Biochemist: The starting design is an 86-residue minibinder against the N-terminal Ras-GEF domain of Ras-GEF domain-containing family member 1A, from Xenopus tropicalis.

Target: QDGSLVSGSLEVLIERLVPTLDYYPDKTYIFTFLLSARIFIHPYEILAKVGQMCIKQKQQLESGSEADKAKLKSFAAKIIQLLREWTETFPFDFQDERARKEMKEIAQRITQCDEENGTIKKSISQMTQNVL

Starting binder: SEKKVEKFKKEAGDILEKAKNTKDKDEIRNAAKEIKSKAKELEKDDDDVKIALLLIDDEDDDEIVIALLVKYPGGIHFFLLKQKAQ

In silico complex, binder last:
Amino acid sequence: QDGSLVSGSLEVLIERLVPTLDYYPDKTYIFTFLLSARIFIHPYEILAKVGQMCIKQKQQLESGSEADKAKLKSFAAKIIQLLREWTETFPFDFQDERARKEMKEIAQRITQCDEENGTIKKSISQMTQNVL
Amino acid sequence: SEKKVEKFKKEAGDILEKAKNTKDKDEIRNAAKEIKSKAKELEKDDDDVKIALLLIDDEDDDEIVIALLVKYPGGIHFFLLKQKAQ
Repeated sequence: QDGSLVSGSLEVLIERLVPTLDYYPDKTYIFTFLLSARIFIHPYEILAKVGQMCIKQKQQLESGSEADKAKLKSFAAKIIQLLREWTETFPFDFQDERARKEMKEIAQRITQCDEENGTIKKSISQMTQNVL
Repeated sequence: SEKKVEKFKKEAGDILEKAKNTKDKDEIRNAAKEIKSKAKELEKDDDDVKIALLLIDDEDDDEIVIALLVKYPGGIHFFLLKQKAQ
């Protein structure tokens, strides 16, 4: 009785893929969107747009009057988790050097907020090894 | 043309909205079949339109998923139906 129907343009679809402080996309959505979209859109193109949205949100969190290192860490962790799920589910997307470059740039930029990102940096290194 | 794509999007949306309101897996499978038929007709009539339809229907799970992606000169449109059904 409580079925879920989501629809929209490409920009809306990518926006729903990107986590926020209060939102993480449903696993079924991640799987089905990425599986179907590759027919028409290269993974590196989706990653580039995800990156733009991630950086914009990070900048908003940093410039708020109530900037909070804990919120930045929580957001970064969610972005890293999305990248981990993508690399685990569709590792072949990352045989393309452009996609690996986009992923590394997202991960590096989102984790540059402080020294406590060491665990996240280890996770990024493992993701890179898993797809190579 | 563009009018045919908009008609298809509206028809597919209406079919999926009805499927959202049922717990009968056969009705949801029939919705997917109907959309597939309309998609094939549109793709035959317009070389610039590409449509992908995905049905995930695990017999051991009461969850059923329809994903529909429409690429046309005006852009890309996506539908995702997720439903628990019997």

How does it sit?

Structural biologist: Every structure and effect on binding here is computed, not measured. The binder's third strand pairs with a target strand: binder Ile76, Phe78, Leu80 and Lys82 make backbone hydrogen bonds to target Leu10, Gly8, Val6 and Ser4, respectively. The binder's sheet also covers the target's helical surface, with Lys50, Ala52, Leu69 and Lys71 gathered around target Phe40. Each variant is compared with the best design so far, the reference.

Biochemist: What does Lys23→Gln do in the binder?

Structural biologist: It ranks about the same, so the reference stands. This loop lysine rests against target Gln1, while glutamine only grazes Gln1 and Asp2. Neither the charge nor the contact seems to matter much.

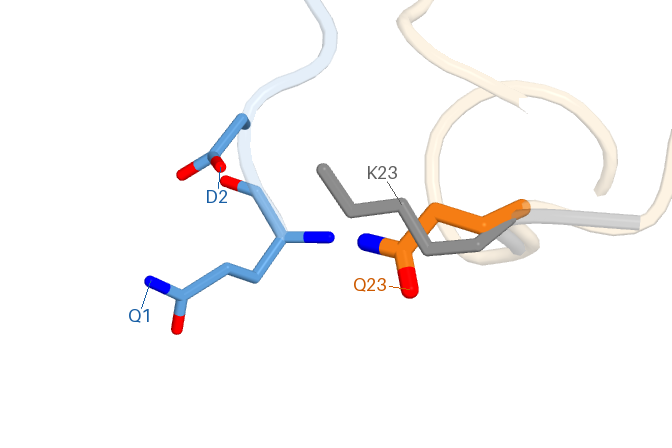
Lys23→Gln beside target Gln1 and Asp2, with the old side chain gray, the new one orange and target residues blue. Throughout, dashed lines are the polar contacts of just the one model drawn; only those that persist from model to model count as bonds in the text.

Biochemist: And Leu69→Phe + Lys71→Ala?

Structural biologist: That pair ranks lower and is dropped. On the second strand, phenylalanine keeps leucine's contacts with target Ser36, Ala37 and Phe40 and adds Phe33, while alanine still touches Phe40. However, binder Lys50 loses target Phe40, and binder Leu54 loses target Leu35. The ring may push the neighboring strand away, though either mutation could be responsible.

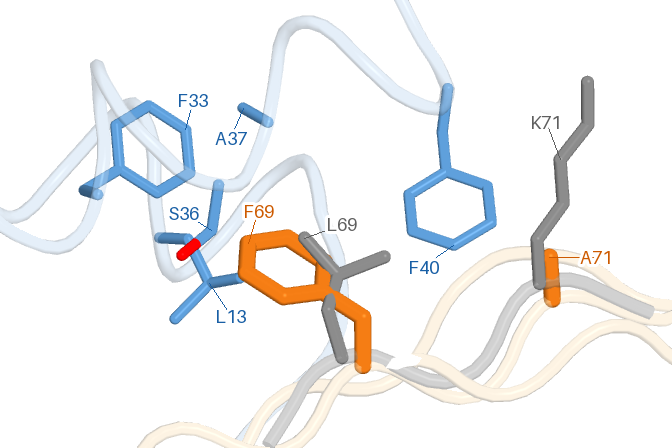
Leu69→Phe + Lys71→Ala with target Leu13, Phe33, Ser36, Ala37 and Phe40.

Biochemist: What about Phe78→His + Gln83→Arg?

Structural biologist: It ranks far lower and is discarded. In the reference, Phe78 lies against target Leu13 and Phe33, and Gln83 hydrogen-bonds to the backbone of target Gly3. The variant cannot be placed reliably, so its contacts are unknown. Polar histidine may suit that hydrophobic patch poorly, but its effect cannot be separated from arginine's.

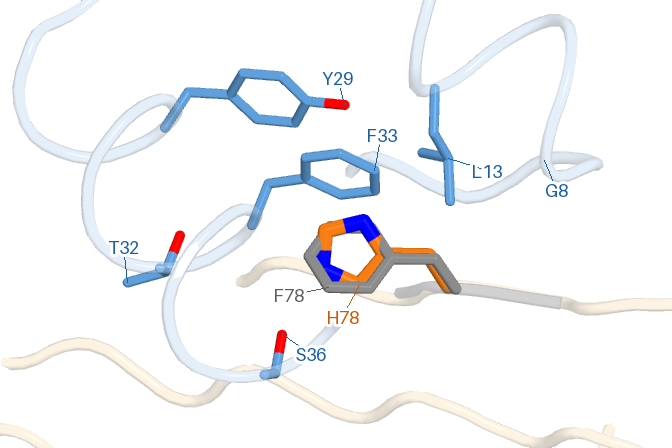
Phe78→His among target Gly8, Leu13, Tyr29, Thr32, Phe33 and Ser36.

Biochemist: How does Lys20→Ala fare?

Structural biologist: The ranking hardly moves, and lysine stays. On the first helix, alanine still touches target Gly3 and gains a backbone hydrogen bond to it, while binder Gln83 loses its own bond there. The long side chain appears dispensable.

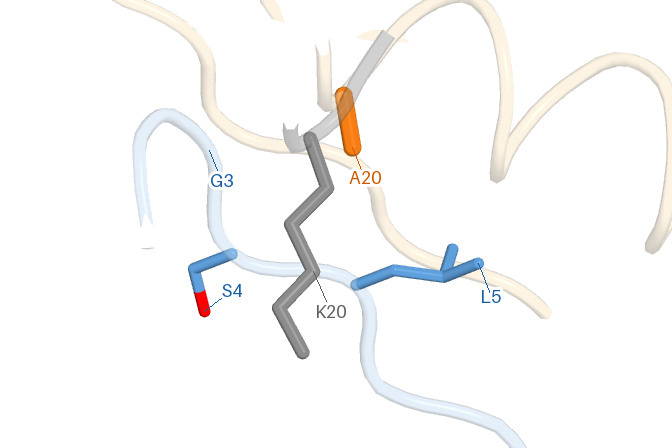
Lys20→Ala near target Gly3, Ser4 and Leu5.

Biochemist: And Ile56→Leu + Gln83→His?

Structural biologist: They rank about level with the reference, and neither is kept. Leucine meets target Phe31 as isoleucine does. Histidine trades the hydrogen bond to target Gly3 for packing against Asp2 and Gly3, and binder Lys84 gains a backbone bond to target Asp2. These exchanges may cancel out.

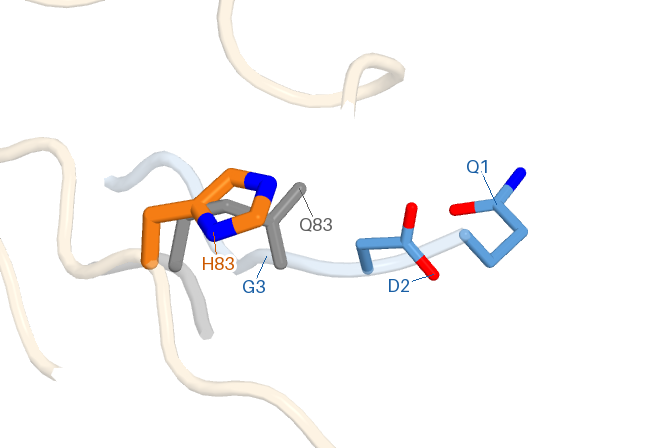
Gln83→His beside target Gln1, Asp2 and Gly3.

Biochemist: What happens with Leu81→Met?

Structural biologist: This variant ranks higher and becomes the reference. The third-strand leucine packs against target Leu5, whereas methionine only brushes Ser4 and Leu5. Nearby, binder Lys20 gains target Ser4, and binder Phe79 gains target Leu5. A flexible side chain may let its neighbors settle, but its own contacts don't explain the gain.

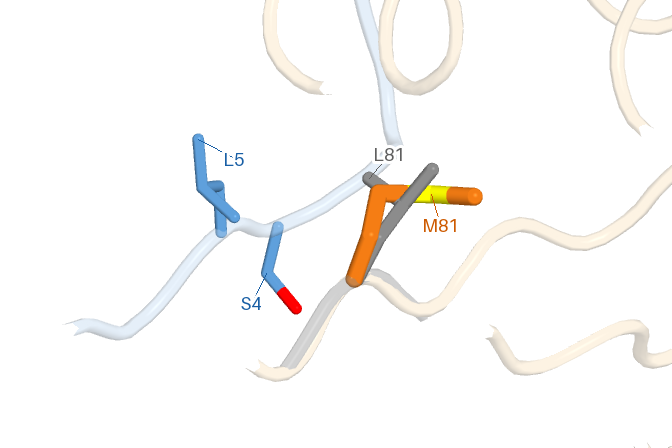
Leu81→Met next to target Ser4 and Leu5.

Biochemist: And Phe78→Met?

Structural biologist: It ranks far higher, and Met78 joins Met81 in the reference. Methionine preserves the backbone bond to target Gly8 and the packing against Leu13 and Phe33. Binder Leu80 now reaches those same hydrophobic residues while leaving target Thr32, and binder Ile56 picks up target Leu35. Replacing a rigid ring with a slimmer nonpolar chain plausibly lets the sheet fit more closely.

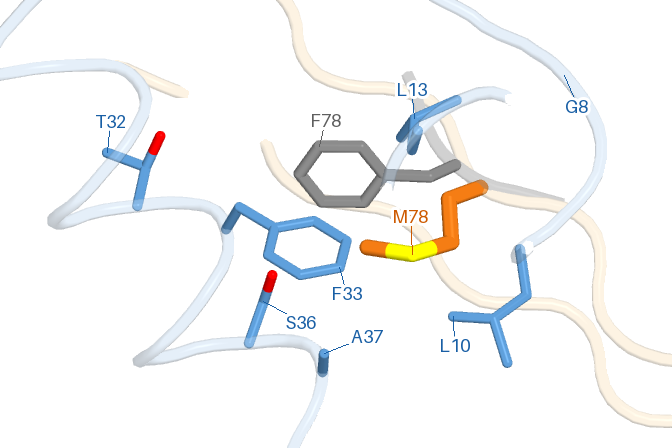
Phe78→Met among target Gly8, Leu10, Leu13, Thr32, Phe33, Ser36 and Ala37.

Biochemist: What does Val65→Thr do?

Structural biologist: The rank is essentially unchanged, so valine remains. Both similarly shaped side chains touch target Thr32 from the second strand, although binder Ile56 loses target Leu35. A hydroxyl seems tolerable beside that polar partner.

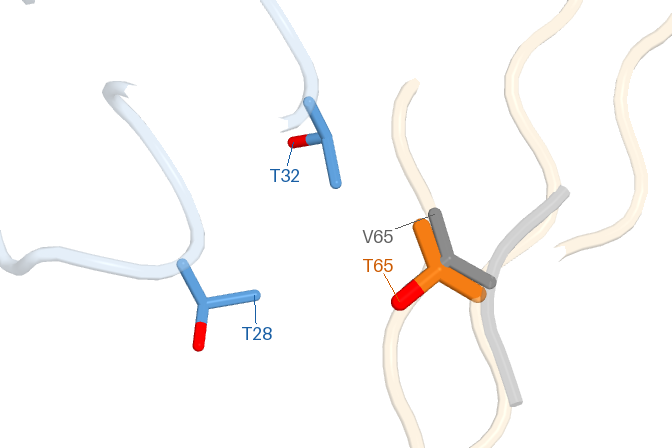
Val65→Thr near target Thr28 and Thr32.

Biochemist: How about Leu69→Tyr + Phe79→Leu?

Structural biologist: This combination ranks far lower and is set aside. Tyrosine keeps target Ser36 and Phe40, adding hydrogen bonds to Ser36 and the Ala37 backbone. Leu79 retains target Ser7 but loses Leu5. Binder Val65, Ile76 and Leu80 also lose target Thr32, Ile41 and Leu13, respectively. The new bonds apparently cannot offset the lost packing, though neither mutation can be blamed alone.

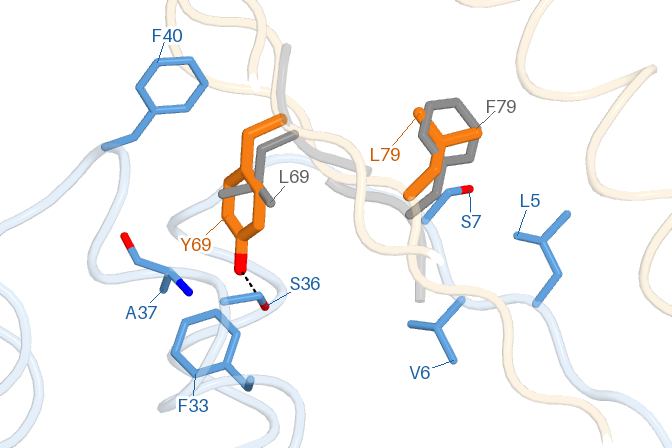
Leu69→Tyr + Phe79→Leu with target Leu5, Ser7, Ser36, Ala37 and Phe40.

Biochemist: And Leu69→Arg + Lys71→Tyr?

Structural biologist: The reference stays, as this ranks much lower. Both new residues hydrogen-bond to the backbone of target Phe40, but position 69 leaves target Ser36 and position 71 stops packing against Phe40. On the binder's first strand, Lys50, Ala52 and Leu54 lose target Phe40, Ile39 and Ser36, respectively. Together, these large polar side chains may disturb how the sheet sits.

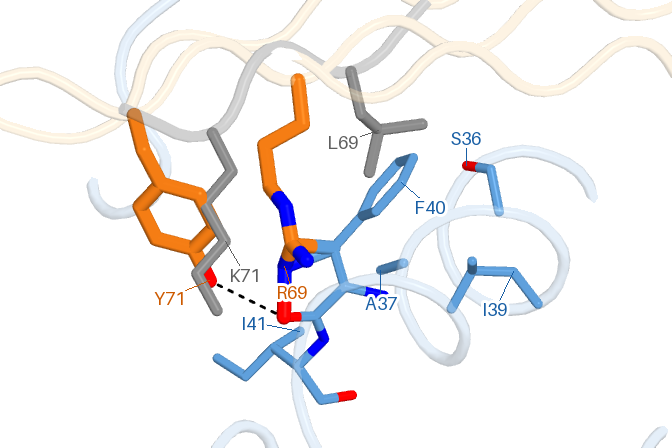
Leu69→Arg + Lys71→Tyr with target Ser36, Ala37, Ile39, Phe40 and Ile41.

Biochemist: What comes of Ile51→Met?

Structural biologist: It ranks far lower, so isoleucine is retained. This first-strand residue only skims target Phe40, and the variant has no dependable placement. The contacts don't explain so large a drop; perhaps isoleucine supports the binder's own fold.

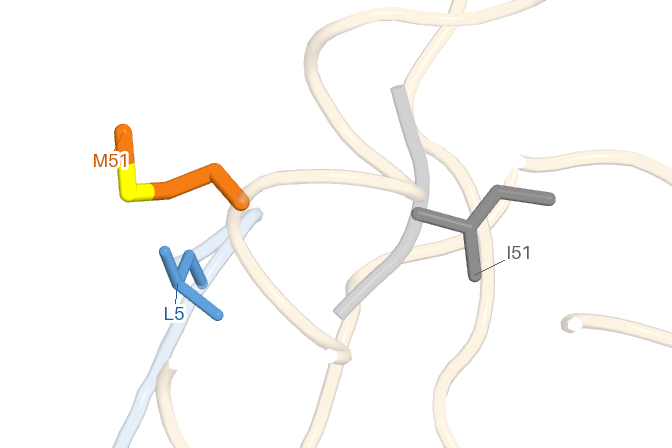
Ile51→Met with target Leu5, the old binder superimposed on the new pose.

Biochemist: And Met78→Val?

Structural biologist: The two rank about equally, and methionine stays. Valine keeps the backbone bond to target Gly8 and the contact with Leu13, exchanging Phe33 for Leu10. That suggests the position favors a nonpolar residue less bulky than phenylalanine, with no special need for sulfur.

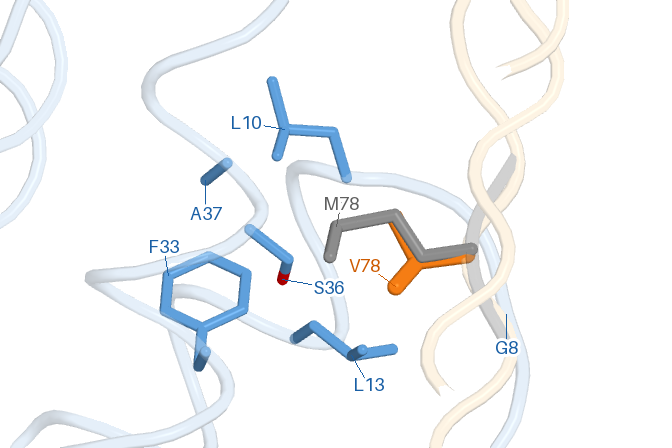
Met78→Val among target Gly8, Leu10, Leu13, Phe33, Ser36 and Ala37.

Biochemist: What about the reversal, Met81→Leu?

Structural biologist: It makes no real difference to the rank, so Met81 carries on. Either residue now packs against target Leu5. With leucine, binder Gln83 bonds to target Gly3, but packing elsewhere against target Ser4, Leu35 and Ile39 is lost. Methionine's earlier advantage may depend on context, since position 78 has changed.

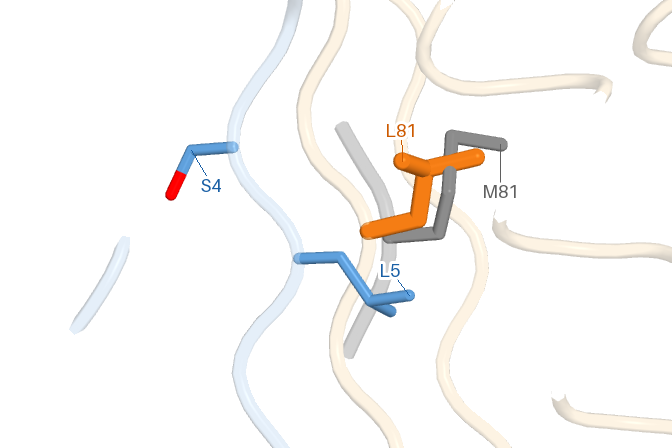
Met81→Leu next to target Ser4 and Leu5.

Biochemist: How does Leu69→Pro + Leu80→Ile fare?

Structural biologist: It ranks higher, and both mutations enter the reference. Proline keeps target Ser36 and Phe40. Isoleucine preserves the backbone bond to target Val6 and the packing against Leu13, Tyr29 and Phe33, and adds Thr32. Binder Glu63 gains target Thr28, while binder Ile56 loses target Leu35. Beta-branched isoleucine generally suits strands, and proline, which often disrupts them, seems accommodated here. Their separate contributions are unknown.

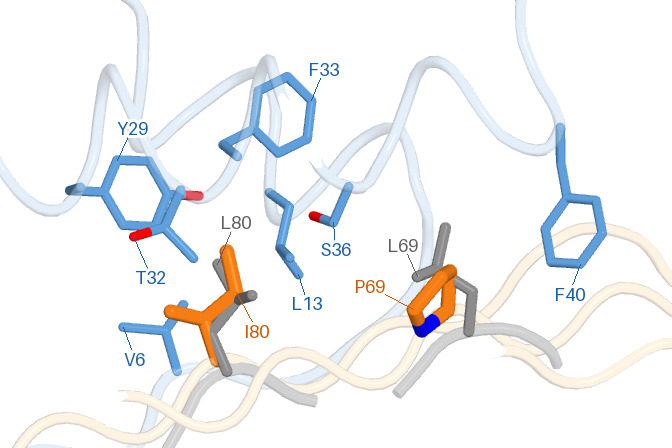
Leu69→Pro + Leu80→Ile with target Val6, Leu13, Tyr29, Thr32, Phe33, Ser36 and Phe40.

Biochemist: And Leu16→Tyr?

Structural biologist: That ranks far lower and is not kept. Leucine reaches target Leu5 from the first helix, whereas the tyrosine variant yields no trustworthy arrangement. A larger, more polar ring might crowd that contact or the binder's core.

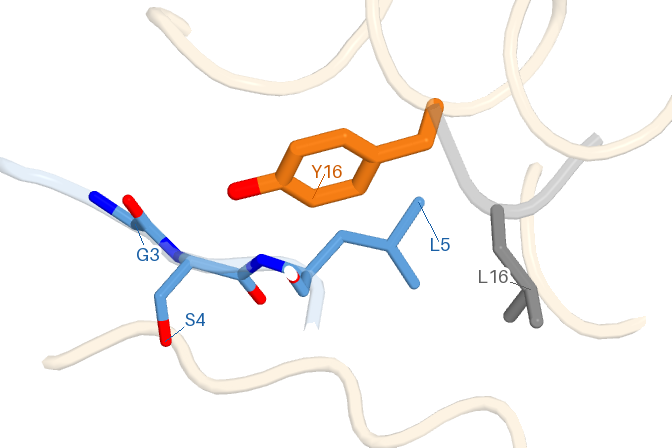
Leu16→Tyr near target Gly3, Ser4 and Leu5.

Biochemist: Which design is best overall?

Structural biologist: The one carrying Leu69→Pro + Phe78→Met + Leu80→Ile + Leu81→Met. It ranks far higher than the start, and its interface is predicted with confidence.

Final binder: SEKKVEKFKKEAGDILEKAKNTKDKDEIRNAAKEIKSKAKELEKDDDDVKIALLLIDDEDDDEIVIALPVKYPGGIHMFIMKQKAQ

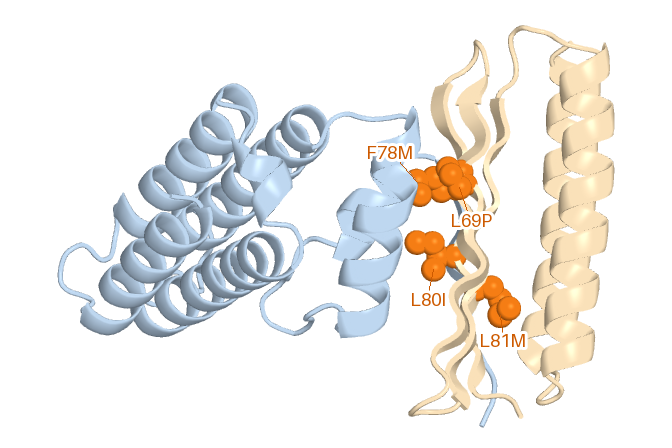
The final complex, with the target pale blue, the binder pale orange and side chains that differ from the start as orange spheres.

Biochemist: So what does this target want from a binder?

Structural biologist: The predictions favor a strand that pairs with the target's backbone through binder positions 76, 78, 80 and 82, backed by close nonpolar packing. The clearest preference is at 78, where methionine or valine suits the patch around target Leu13. Isoleucine fits at 80, against target Tyr29 and Phe33. Hydrophobic residues at binder 16, 79 and 81 cover target Leu5, and binder Lys82 forms a salt bridge with target Asp26.

Beside target Phe40, the predictions favor compact proline or leucine at binder 69, with Lys71 retained. Variants with an aromatic residue or arginine at 69, or histidine at 78, rank lower, though each carries a second mutation. The substitutions at binder 20, 23 and 65 change little. The predictions argue against tyrosine at 16, methionine at 51, and gaining hydrogen bonds at the expense of packing across the sheet.